Notebook: a minibinder against the flagellar protein FliS

Target, flagellar protein FliS from Rhodobacterales: MNVAFARRLYRRTENATAPPVEDPHQIVLTTLSELETALRSLEDAQAHGARYPEASVSRSLTAIYILQSSLDFEQGEDIAANLFRLYEFCRQQVLRAFRGDHDAELGQARTTIGEIASAWREIGPQVRAGGE
Starting binder: NKELKRFFKKFKKYQKKELKEVRNEMKSRGFNDVDSLDELLEAIEEDDDDDDDDEDPEEFLKQMEEFMEKLGKSPEEILKAVLKQMKKLKKLLQ

Every structure and outcome below was computed by a structure prediction model, and none has been checked by experiment.

Round 1. Three replacements went in together: leucine 19 to lysine, phenylalanine 31 to glutamate and glutamate 46 to leucine. On helix 1, Leu19 had rested against the target's Leu61 and Tyr65. In the loops, Phe31 had touched the target's Glu54 and Glu46 had formed a salt bridge with its Arg8. In terms of predicted binding, the set was a step backward from the current lead, which stayed as it was. Lys19 hydrogen-bonded to the target's Thr62 but left Tyr65. Glu31 paired with Arg51 yet sat near the like-charged Glu54, and Leu46 found no steady partner. The lost bridge and the new repulsion may both have counted.

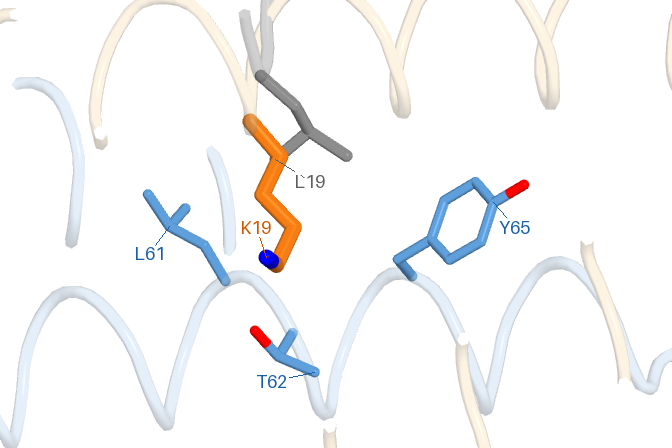
Leucine 19 to lysine, with the old side chain gray, the new one orange and the target's Leu61, Thr62 and Tyr65 blue. Dashes in these pictures mark polar contacts in a single prediction; a bond that most other predictions lack is treated as absent in the text.

Round 2. A single replacement, glutamine 15 to valine, on helix 1. Gln15 had lain against the target's Tyr65 and Arg91 and hydrogen-bonded to its Gln68. QC pass, glutamine 15 to valine, predicted affinity flag: UP. Valine was carried forward. Val15 kept Tyr65 and gave up the other two contacts, while the binder's Phe8 picked up Gln68 and Ser69. A small greasy side chain probably suits the aromatic face of Tyr65 better than a polar one.

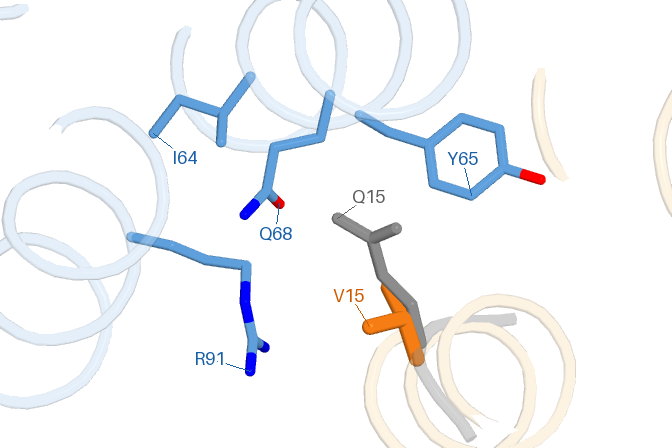
Glutamine 15 to valine, with the target's Ile64, Tyr65, Gln68 and Arg91.

Round 3. Four replacements: asparagine 1 to alanine, phenylalanine 11 to methionine, serine 36 to valine and leucine 83 to arginine. Asn1 had touched nothing steadily. Phe11 had met the target's Gln68 and Phe84, Ser36 its Leu9 and Thr62 with a hydrogen bond to Ser58, and Leu83 its Glu115. Together the changes seemed to hurt predicted binding, and the lead was kept. Arg83 gained a salt bridge with Glu115 and Met11 still reached Phe84, but Val36 lost the hydrogen bond to Ser58. Elsewhere, Glu18 and Arg29 dropped their bridges to the target's Arg91 and Glu54. Those polar losses probably outweighed the one new bridge.

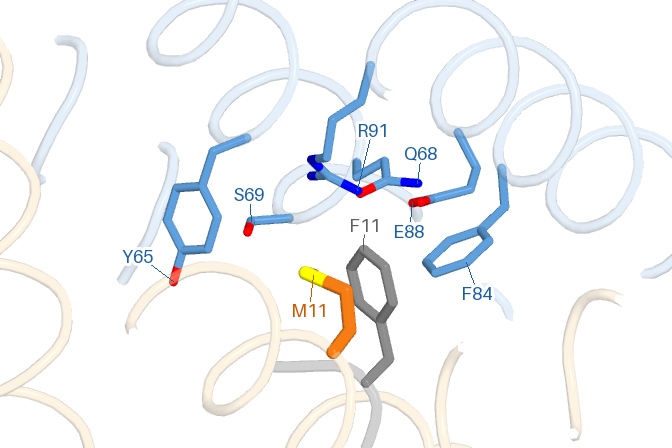
Phenylalanine 11 to methionine, with the target's Tyr65, Gln68, Ser69, Phe84, Glu88 and Arg91.

Round 4. Three replacements: glutamate 25 to leucine on helix 1, and phenylalanine 67 to methionine and methionine 68 to leucine on helix 3. Glu25 had rested on the target's Phe98. Phe67 had covered its Ala81, Phe84 and Arg85, with a backbone hydrogen bond to Arg85, and Met68 had touched Arg85 and Glu88. This variant was predicted to engage the target less strongly than the current lead did, so none of it was kept. Leu25 held on to Phe98, but Met67 lost every steady contact and Leu68 only grazed Glu88. Losing the aromatic ring at 67 is a likely cause, though the round did not isolate it.

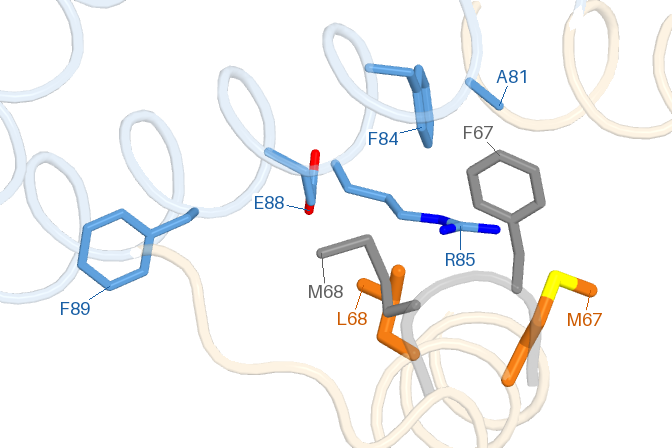
Methionine 68 to leucine and phenylalanine 67 to methionine, with the target's Ala81, Phe84, Arg85, Glu88 and Phe89.

Round 5. Four replacements: leucine 40 to tyrosine, glutamate 76 to histidine, leucine 79 to tryptophan and valine 82 to methionine. Leu40, on helix 2, had met the target's Phe5, Thr62 and Tyr65. On helix 4, Glu76 had hydrogen-bonded to Gln108, Leu79 had lain against Leu86, Thr112 and Glu115, and Val82 against Asn82, Leu83 and Leu86. Flagging the set: probably far looser than the current lead, by prediction, and set aside. Tyr40 let go of Phe5, His76 lost its hydrogen bond, and Trp79 traded Leu86 and Thr112 for Ile116 and Ala119. Met82 kept its neighbors. Extra bulk may have fitted poorly at one or more of these sites.

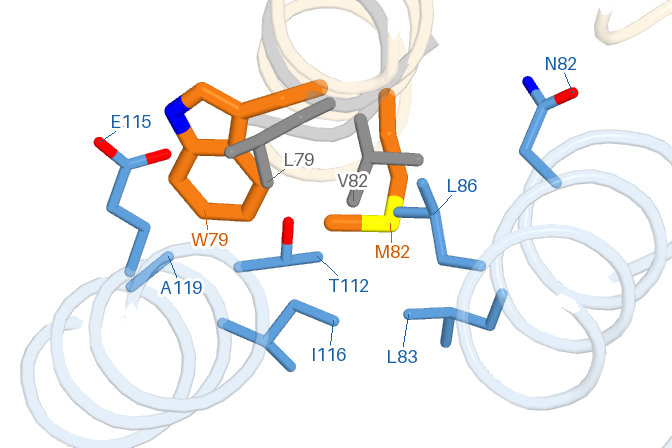
Leucine 79 to tryptophan and valine 82 to methionine, with the target's Asn82, Leu83, Leu86, Thr112, Glu115, Ile116 and Ala119.

Round 6. Four replacements: leucine 4 to valine, phenylalanine 8 to leucine and methionine 26 to phenylalanine on helix 1, and glutamate 76 to glycine on helix 4. Leu4 had brushed the target's Phe73, and Phe8 had covered Gln68, Ser69, Phe73 and Phe84. Met26 had sat among Glu54, Val57, Ser58 and Phe98, and Glu76 had hydrogen-bonded to Gln108. In terms of predicted binding, this was a step backward from the current lead, which stood. Leu8 kept only Phe73, Phe26 lost Ser58, Gly76 merely grazed Gln108, and Arg29 lost its bridge to Glu54. The smaller side chain at 8 probably covered less of the target, but the edits cannot be separated.

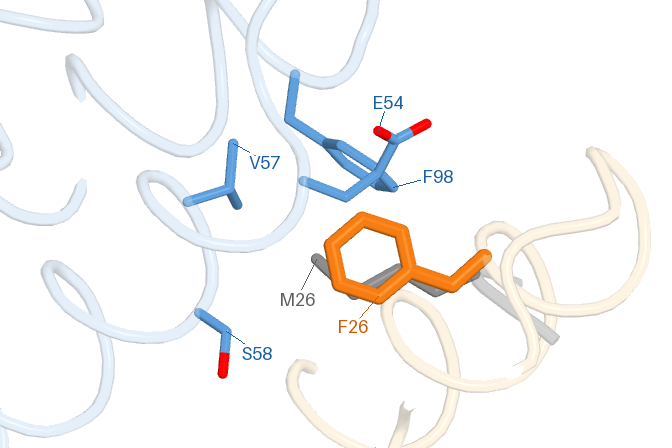
Methionine 26 to phenylalanine, with the target's Glu54, Val57, Ser58 and Phe98.

Round 7. Three replacements: phenylalanine 11 to histidine, lysine 12 to arginine and lysine 73 to leucine. On helix 1, Phe11 had touched the target's Gln68 and Phe84, and Lys12 its Ser69. Lys73, in a loop, had no steady partner. QC pass, all three together, predicted affinity flag: UP. All three were carried forward. His11 stayed on Phe84 and added a hydrogen bond to Glu88, Arg12 moved onto Tyr65, and Leu73 still touched nothing. Histidine is both aromatic and polar, which plausibly suits a site between a phenylalanine and a glutamate.

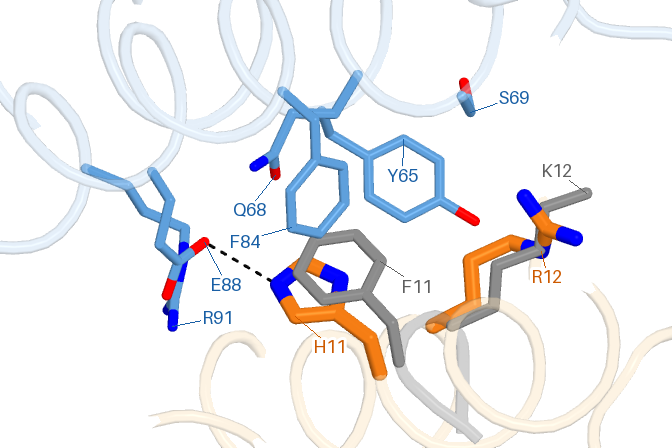
Phenylalanine 11 to histidine and lysine 12 to arginine, with the target's Tyr65, Gln68, Ser69, Phe84, Glu88 and Arg91.

Round 8. Four replacements: phenylalanine 31 to valine, methionine 64 to leucine, glutamate 76 to lysine and leucine 89 to methionine. Phe31 had rested on the target's Glu54, Met64 on its Glu88 and Leu89 on its Ile123, while Glu76 had only grazed Gln108. The combination seemed to help, by prediction, and all four became part of the lead. Val31 and Leu64 kept their contacts, Lys76 lay more fully against Gln108, and Met89 slipped to a light touch on the target's Ile79. These small shifts explain the gain only in part.

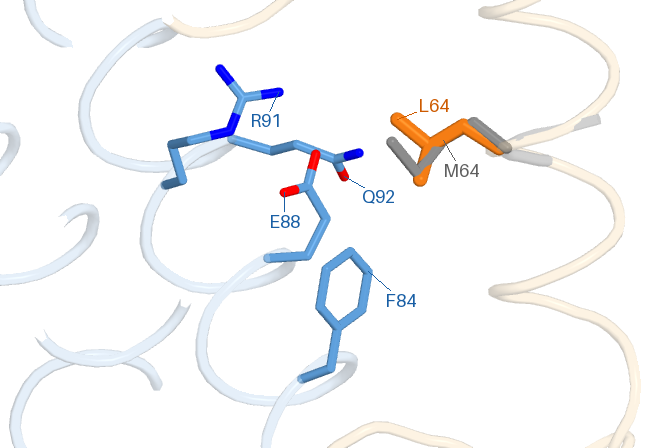
Methionine 64 to leucine, with the target's Phe84, Glu88, Arg91 and Gln92.

Round 9. One replacement, phenylalanine 8 to tyrosine, on helix 1, where Phe8 lay against the target's Phe73 and Phe84. The variant was predicted to engage the target about as strongly as the current lead did, and the lead was left unchanged. Tyr8 kept both phenylalanines, and its added hydroxyl found no recorded partner. The aromatic ring is probably what matters here.

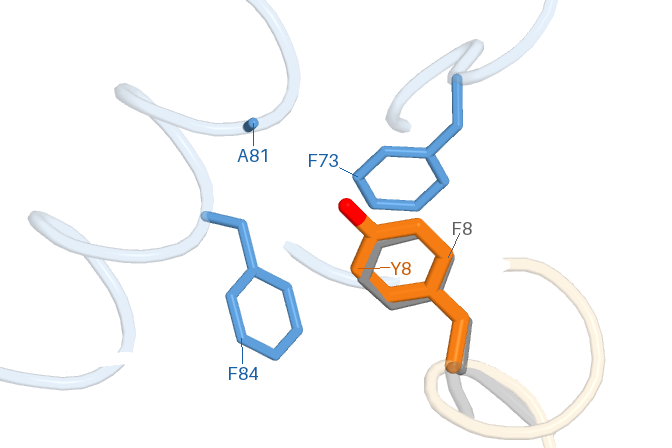
Phenylalanine 8 to tyrosine, with the target's Phe73, Ala81 and Phe84.

Round 10. Tyrosine at 8 was tried again, now with methionine 26 to leucine and leucine 93 to proline. Phe8 had its two phenylalanines, Met26 touched the target's Glu54, Val57 and Phe98, and Leu93, near the end of helix 4, only skimmed Ile123 and Arg128. Flagging the trio: probably indistinguishable from the current lead, by prediction, so nothing was adopted. Leu26 gave up Val57 but held Glu54 and Phe98, and Pro93 touched nothing steadily. Leucine is greasy like methionine, which may be why 26 tolerated it.

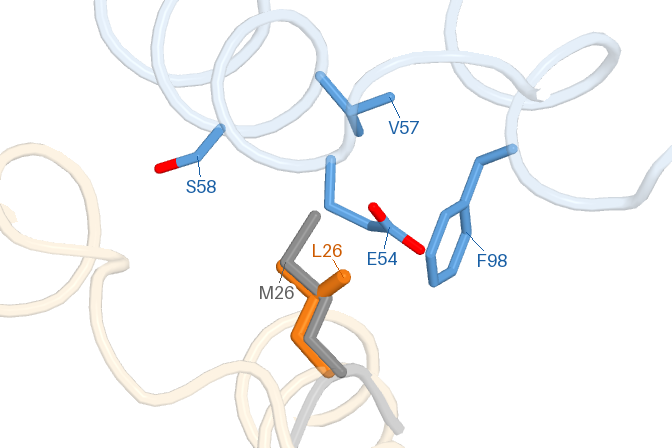
Methionine 26 to leucine, with the target's Glu54, Val57, Ser58 and Phe98.

Round 11. Three replacements: histidine 11 to valine, arginine 29 to lysine and glutamate 39 to glutamine. His11 held the target's Phe84 and Glu88, the latter by a hydrogen bond. Arg29, at the end of helix 1, bridged Glu54 and hydrogen-bonded to the backbone of Phe98. Glu39 barely reached Leu9 and Arg12. In terms of predicted binding, this was a large step backward from the current lead, which was retained. Val11 kept only Phe84, Lys29 lost all its old contacts and sat near the like-charged Arg51, and Gln39 behaved as before. The lost polar contacts at 11 and 29 are the likely reason, in unknown shares.

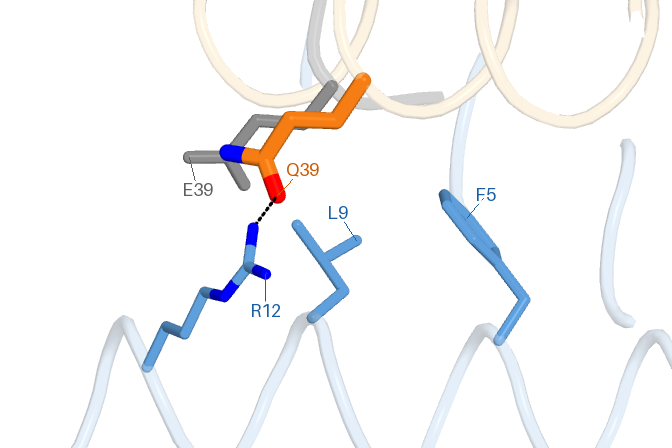
Glutamate 39 to glutamine, with the target's Phe5, Leu9 and Arg12.

Round 12. Four replacements: valine 15 to tyrosine, alanine 43 to glutamine, proline 75 to tyrosine and leucine 79 to phenylalanine. Val15 met the target's Tyr65 and Arg91, Ala43 its Phe5, Pro75 its Phe89, and Leu79 its Leu86, Thr112 and Glu115. QC pass, all four together, predicted affinity flag: DOWN. The lead stayed put. Tyr15, Gln43 and Tyr75 all gained hydrogen bonds, while Phe79 lost Leu86, Leu37 lost its backbone hydrogen bond to Ser58, and Lys76 left Gln108. The added contacts do not explain the result; larger side chains may have disturbed their neighbors.

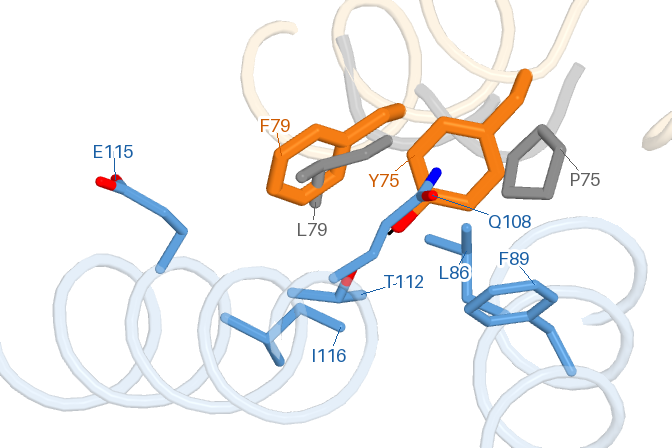
Leucine 79 to phenylalanine and proline 75 to tyrosine, with the target's Leu86, Phe89, Gln108, Thr112, Glu115 and Ile116.

Round 13. One replacement, leucine 64 to proline, on helix 3, where Leu64 rested on the target's Glu88. The change seemed to hurt predicted binding badly, and leucine was kept. Pro64 made no steady contact, and Phe67 lost its backbone hydrogen bond to the target's Arg85. Proline fits poorly inside a helix, so it probably disturbed the segment that positions Phe67.

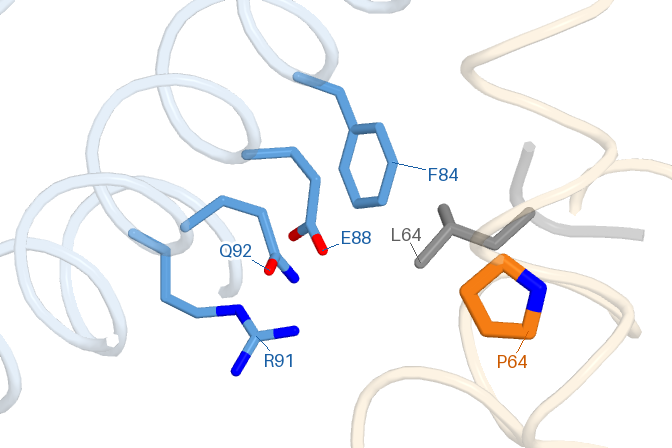
Leucine 64 to proline, with the target's Phe84, Glu88, Arg91 and Gln92.

Round 14. Four replacements: lysine 5 to aspartate, serine 36 to aspartate, leucine 92 to methionine and leucine 93 to tyrosine. Lys5 bridged the target's Glu74, Ser36 skimmed Ser58, Arg59 and Thr62, Leu92 touched nothing, and Leu93 barely met Ile123 and Arg128. The variant was predicted to engage the target about as strongly as the current lead did, and the lead did not change. Asp5 lost its bridge, while Asp36 gained one to Arg59 and a hydrogen bond to Ser58. Tyr93 settled on Ile123, and Met92 stayed idle. One salt bridge gained for one lost may have balanced out.

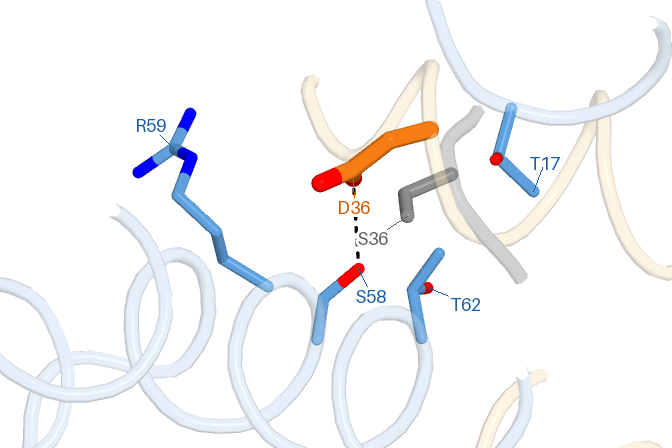
Serine 36 to aspartate, with the target's Thr17, Ser58, Arg59 and Thr62.

Round 15. Four replacements: glutamate 39 to glutamine, leucine 40 to glutamine and isoleucine 44 to leucine on helix 2, and valine 82 to glycine on helix 4. Glu39 barely touched the target's Leu9 and Arg12, Leu40 lay on Thr62 and Tyr65, Ile44 on Tyr65, and Val82 on Asn82, Leu83 and Leu86. Flagging the group: probably far looser than the current lead, by prediction, and not kept. Gln40 gained a hydrogen bond to Thr62 and Leu44 held Tyr65, but Gly82 lost Leu83 and Leu86, and Val15 left Tyr65. Less greasy surface at 40 and 82 is a plausible cause.

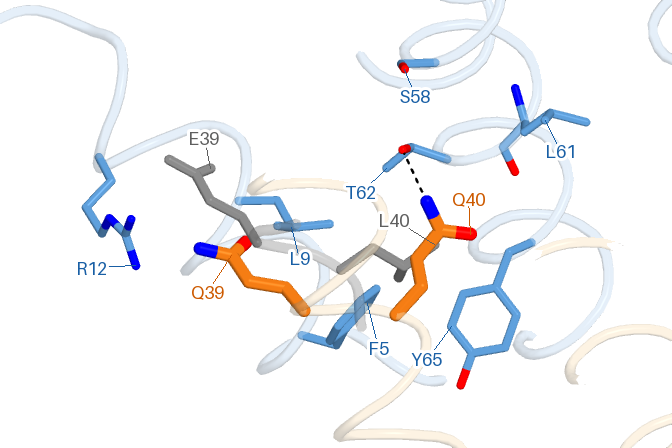
Leucine 40 to glutamine and glutamate 39 to glutamine, with the target's Phe5, Leu9, Arg12, Ser58, Leu61, Thr62 and Tyr65.

Round 16. One replacement, lysine 90 to glycine, near the end of helix 4, where Lys90 formed a salt bridge with the target's Glu122. In terms of predicted binding, it was neither a gain nor a loss relative to the current lead, and lysine remained. Gly90 lost the bridge and merely brushed Ile123. That bridge probably contributes little.

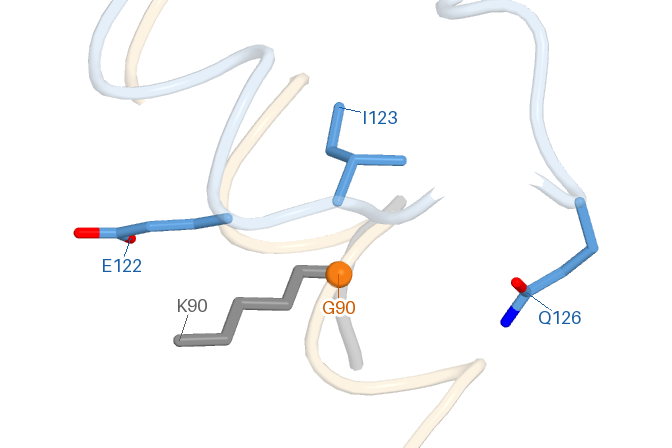
Lysine 90 to glycine, with the target's Glu122, Ile123 and Gln126.

Round 17. Three replacements: leucine 40 to aspartate, leucine 79 to phenylalanine and lysine 90 to tyrosine. Leu40 lay on the target's Thr62 and Tyr65, Leu79 on Leu86, Thr112 and Glu115, and Lys90 bridged Glu122. Predicted affinity flag for the three together: DOWN, by a wide margin. The lead was untouched. The model gave no trustworthy placement of the binder, so there are no new contacts to describe. A charge at 40, where a greasy side chain had sat, is one suspect.

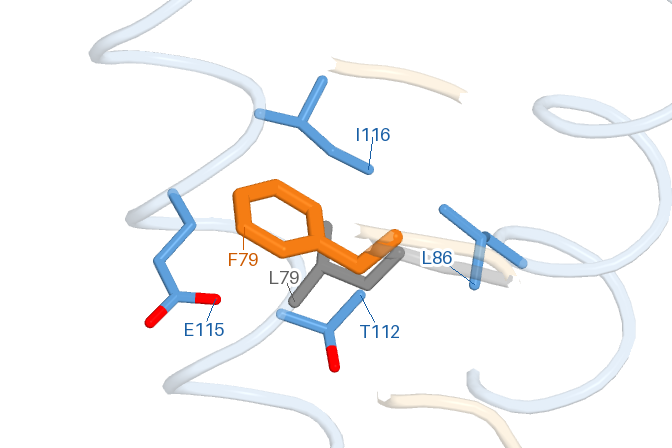
Leucine 79 to phenylalanine, with the target's Leu86, Thr112, Glu115 and Ile116.

Round 18. Four replacements: glutamate 18 to arginine, leucine 40 to phenylalanine, isoleucine 78 to methionine and leucine 83 to isoleucine. Glu18 bridged the target's Arg91 and Arg99, Leu40 lay on Thr62 and Tyr65, Ile78 on Asn82, Arg85 and Leu86, and Leu83 on Glu115. The set seemed to hurt predicted binding severely, and the lead survived intact. Again the modelled position was too uncertain to read contacts from. Arginine at 18 would face two target arginines, so charge repulsion is a likely contributor.

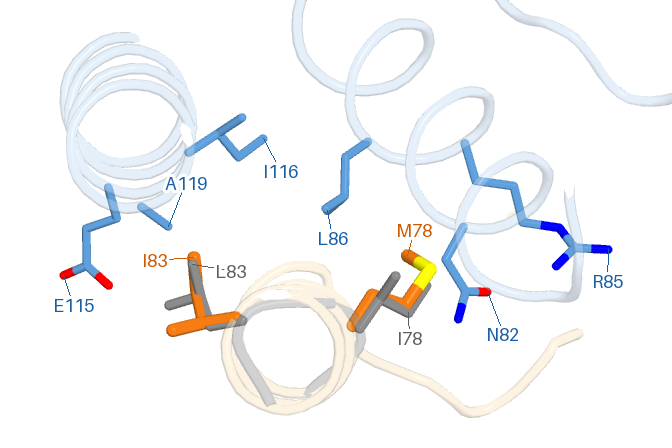
Isoleucine 78 to methionine and leucine 83 to isoleucine, with the target's Asn82, Arg85, Leu86, Glu115, Ile116 and Ala119.

Round 19. One replacement, proline 75 to phenylalanine, at helix 4, where Pro75 touched the target's Phe89. The variant was predicted to engage the target less strongly than the current lead did, and proline was kept. Phe75 reached Leu86, Phe89, Gln108 and Thr112, but Lys76 lost Gln108, Ile78 lost Arg85 and Leu79 lost Glu115. The larger ring probably gained its contacts at its neighbors' expense.

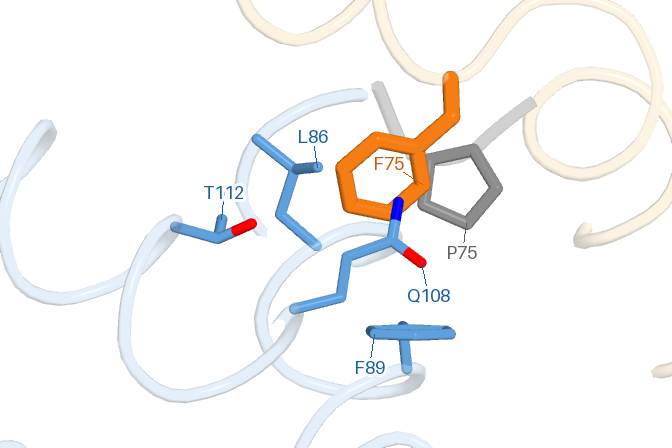
Proline 75 to phenylalanine, with the target's Leu86, Phe89, Gln108 and Thr112.

The overall best was the lead formed in round 8, predicted to bind far better than the starting design. It carries valine 15, histidine 11, arginine 12, leucine 73, valine 31, leucine 64, lysine 76 and methionine 89.
Final binder: NKELKRFFKKHRKYVKKELKEVRNEMKSRGVNDVDSLDELLEAIEEDDDDDDDDEDPEEFLKQLEEFMEKLGLSPKEILKAVLKQMKKMKKLLQ

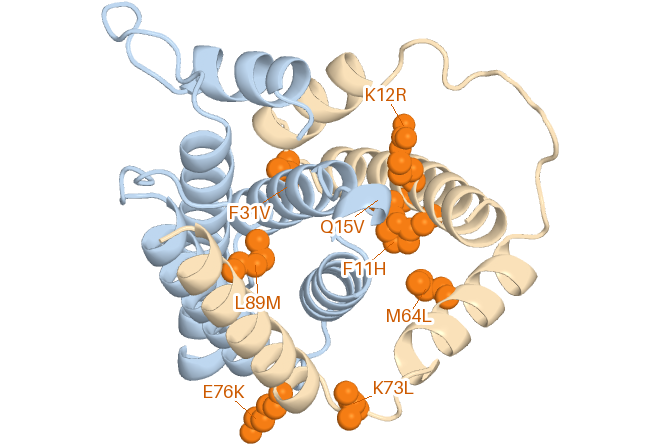
The whole final complex, with the target pale blue, the binder pale orange and the side chains that differ from the start as orange spheres.

What this target wants from a binder, as far as the predictions go, is a greasy surface framed by well-placed charges. On helix 1, they favor an aromatic ring at 8 against the target's Phe73 and Phe84, and valine at 15 against Tyr65. Histidine at 11 came in with a winning group, and its contacts with Phe84 and Glu88 make sense. Glutamate at 18, facing Arg91 and Arg99, and arginine at 29, facing Glu54 and Phe98, look worth keeping, though their replacements were only tested in groups.

On helix 2, leucine at 40 is the safest choice: tyrosine, glutamine, aspartate and phenylalanine all appeared in losing groups. On helix 3, the predictions favor phenylalanine at 67 and warn clearly against proline at 64. On helix 4, they favor a compact proline at 75, since phenylalanine alone lowered the prediction. Leucine at 79 and valine at 82 also look best left alone, with less certainty, because their replacements always came with others.

Lysine 90 can apparently go without loss, and 93 tolerated proline and tyrosine within neutral groups. The main things to avoid are extra bulk at 75, a helix breaker at 64 and, more tentatively, charge at 40 or a positive charge at 18. New contacts alone are a poor guide: several variants gained them and were still predicted to bind less well.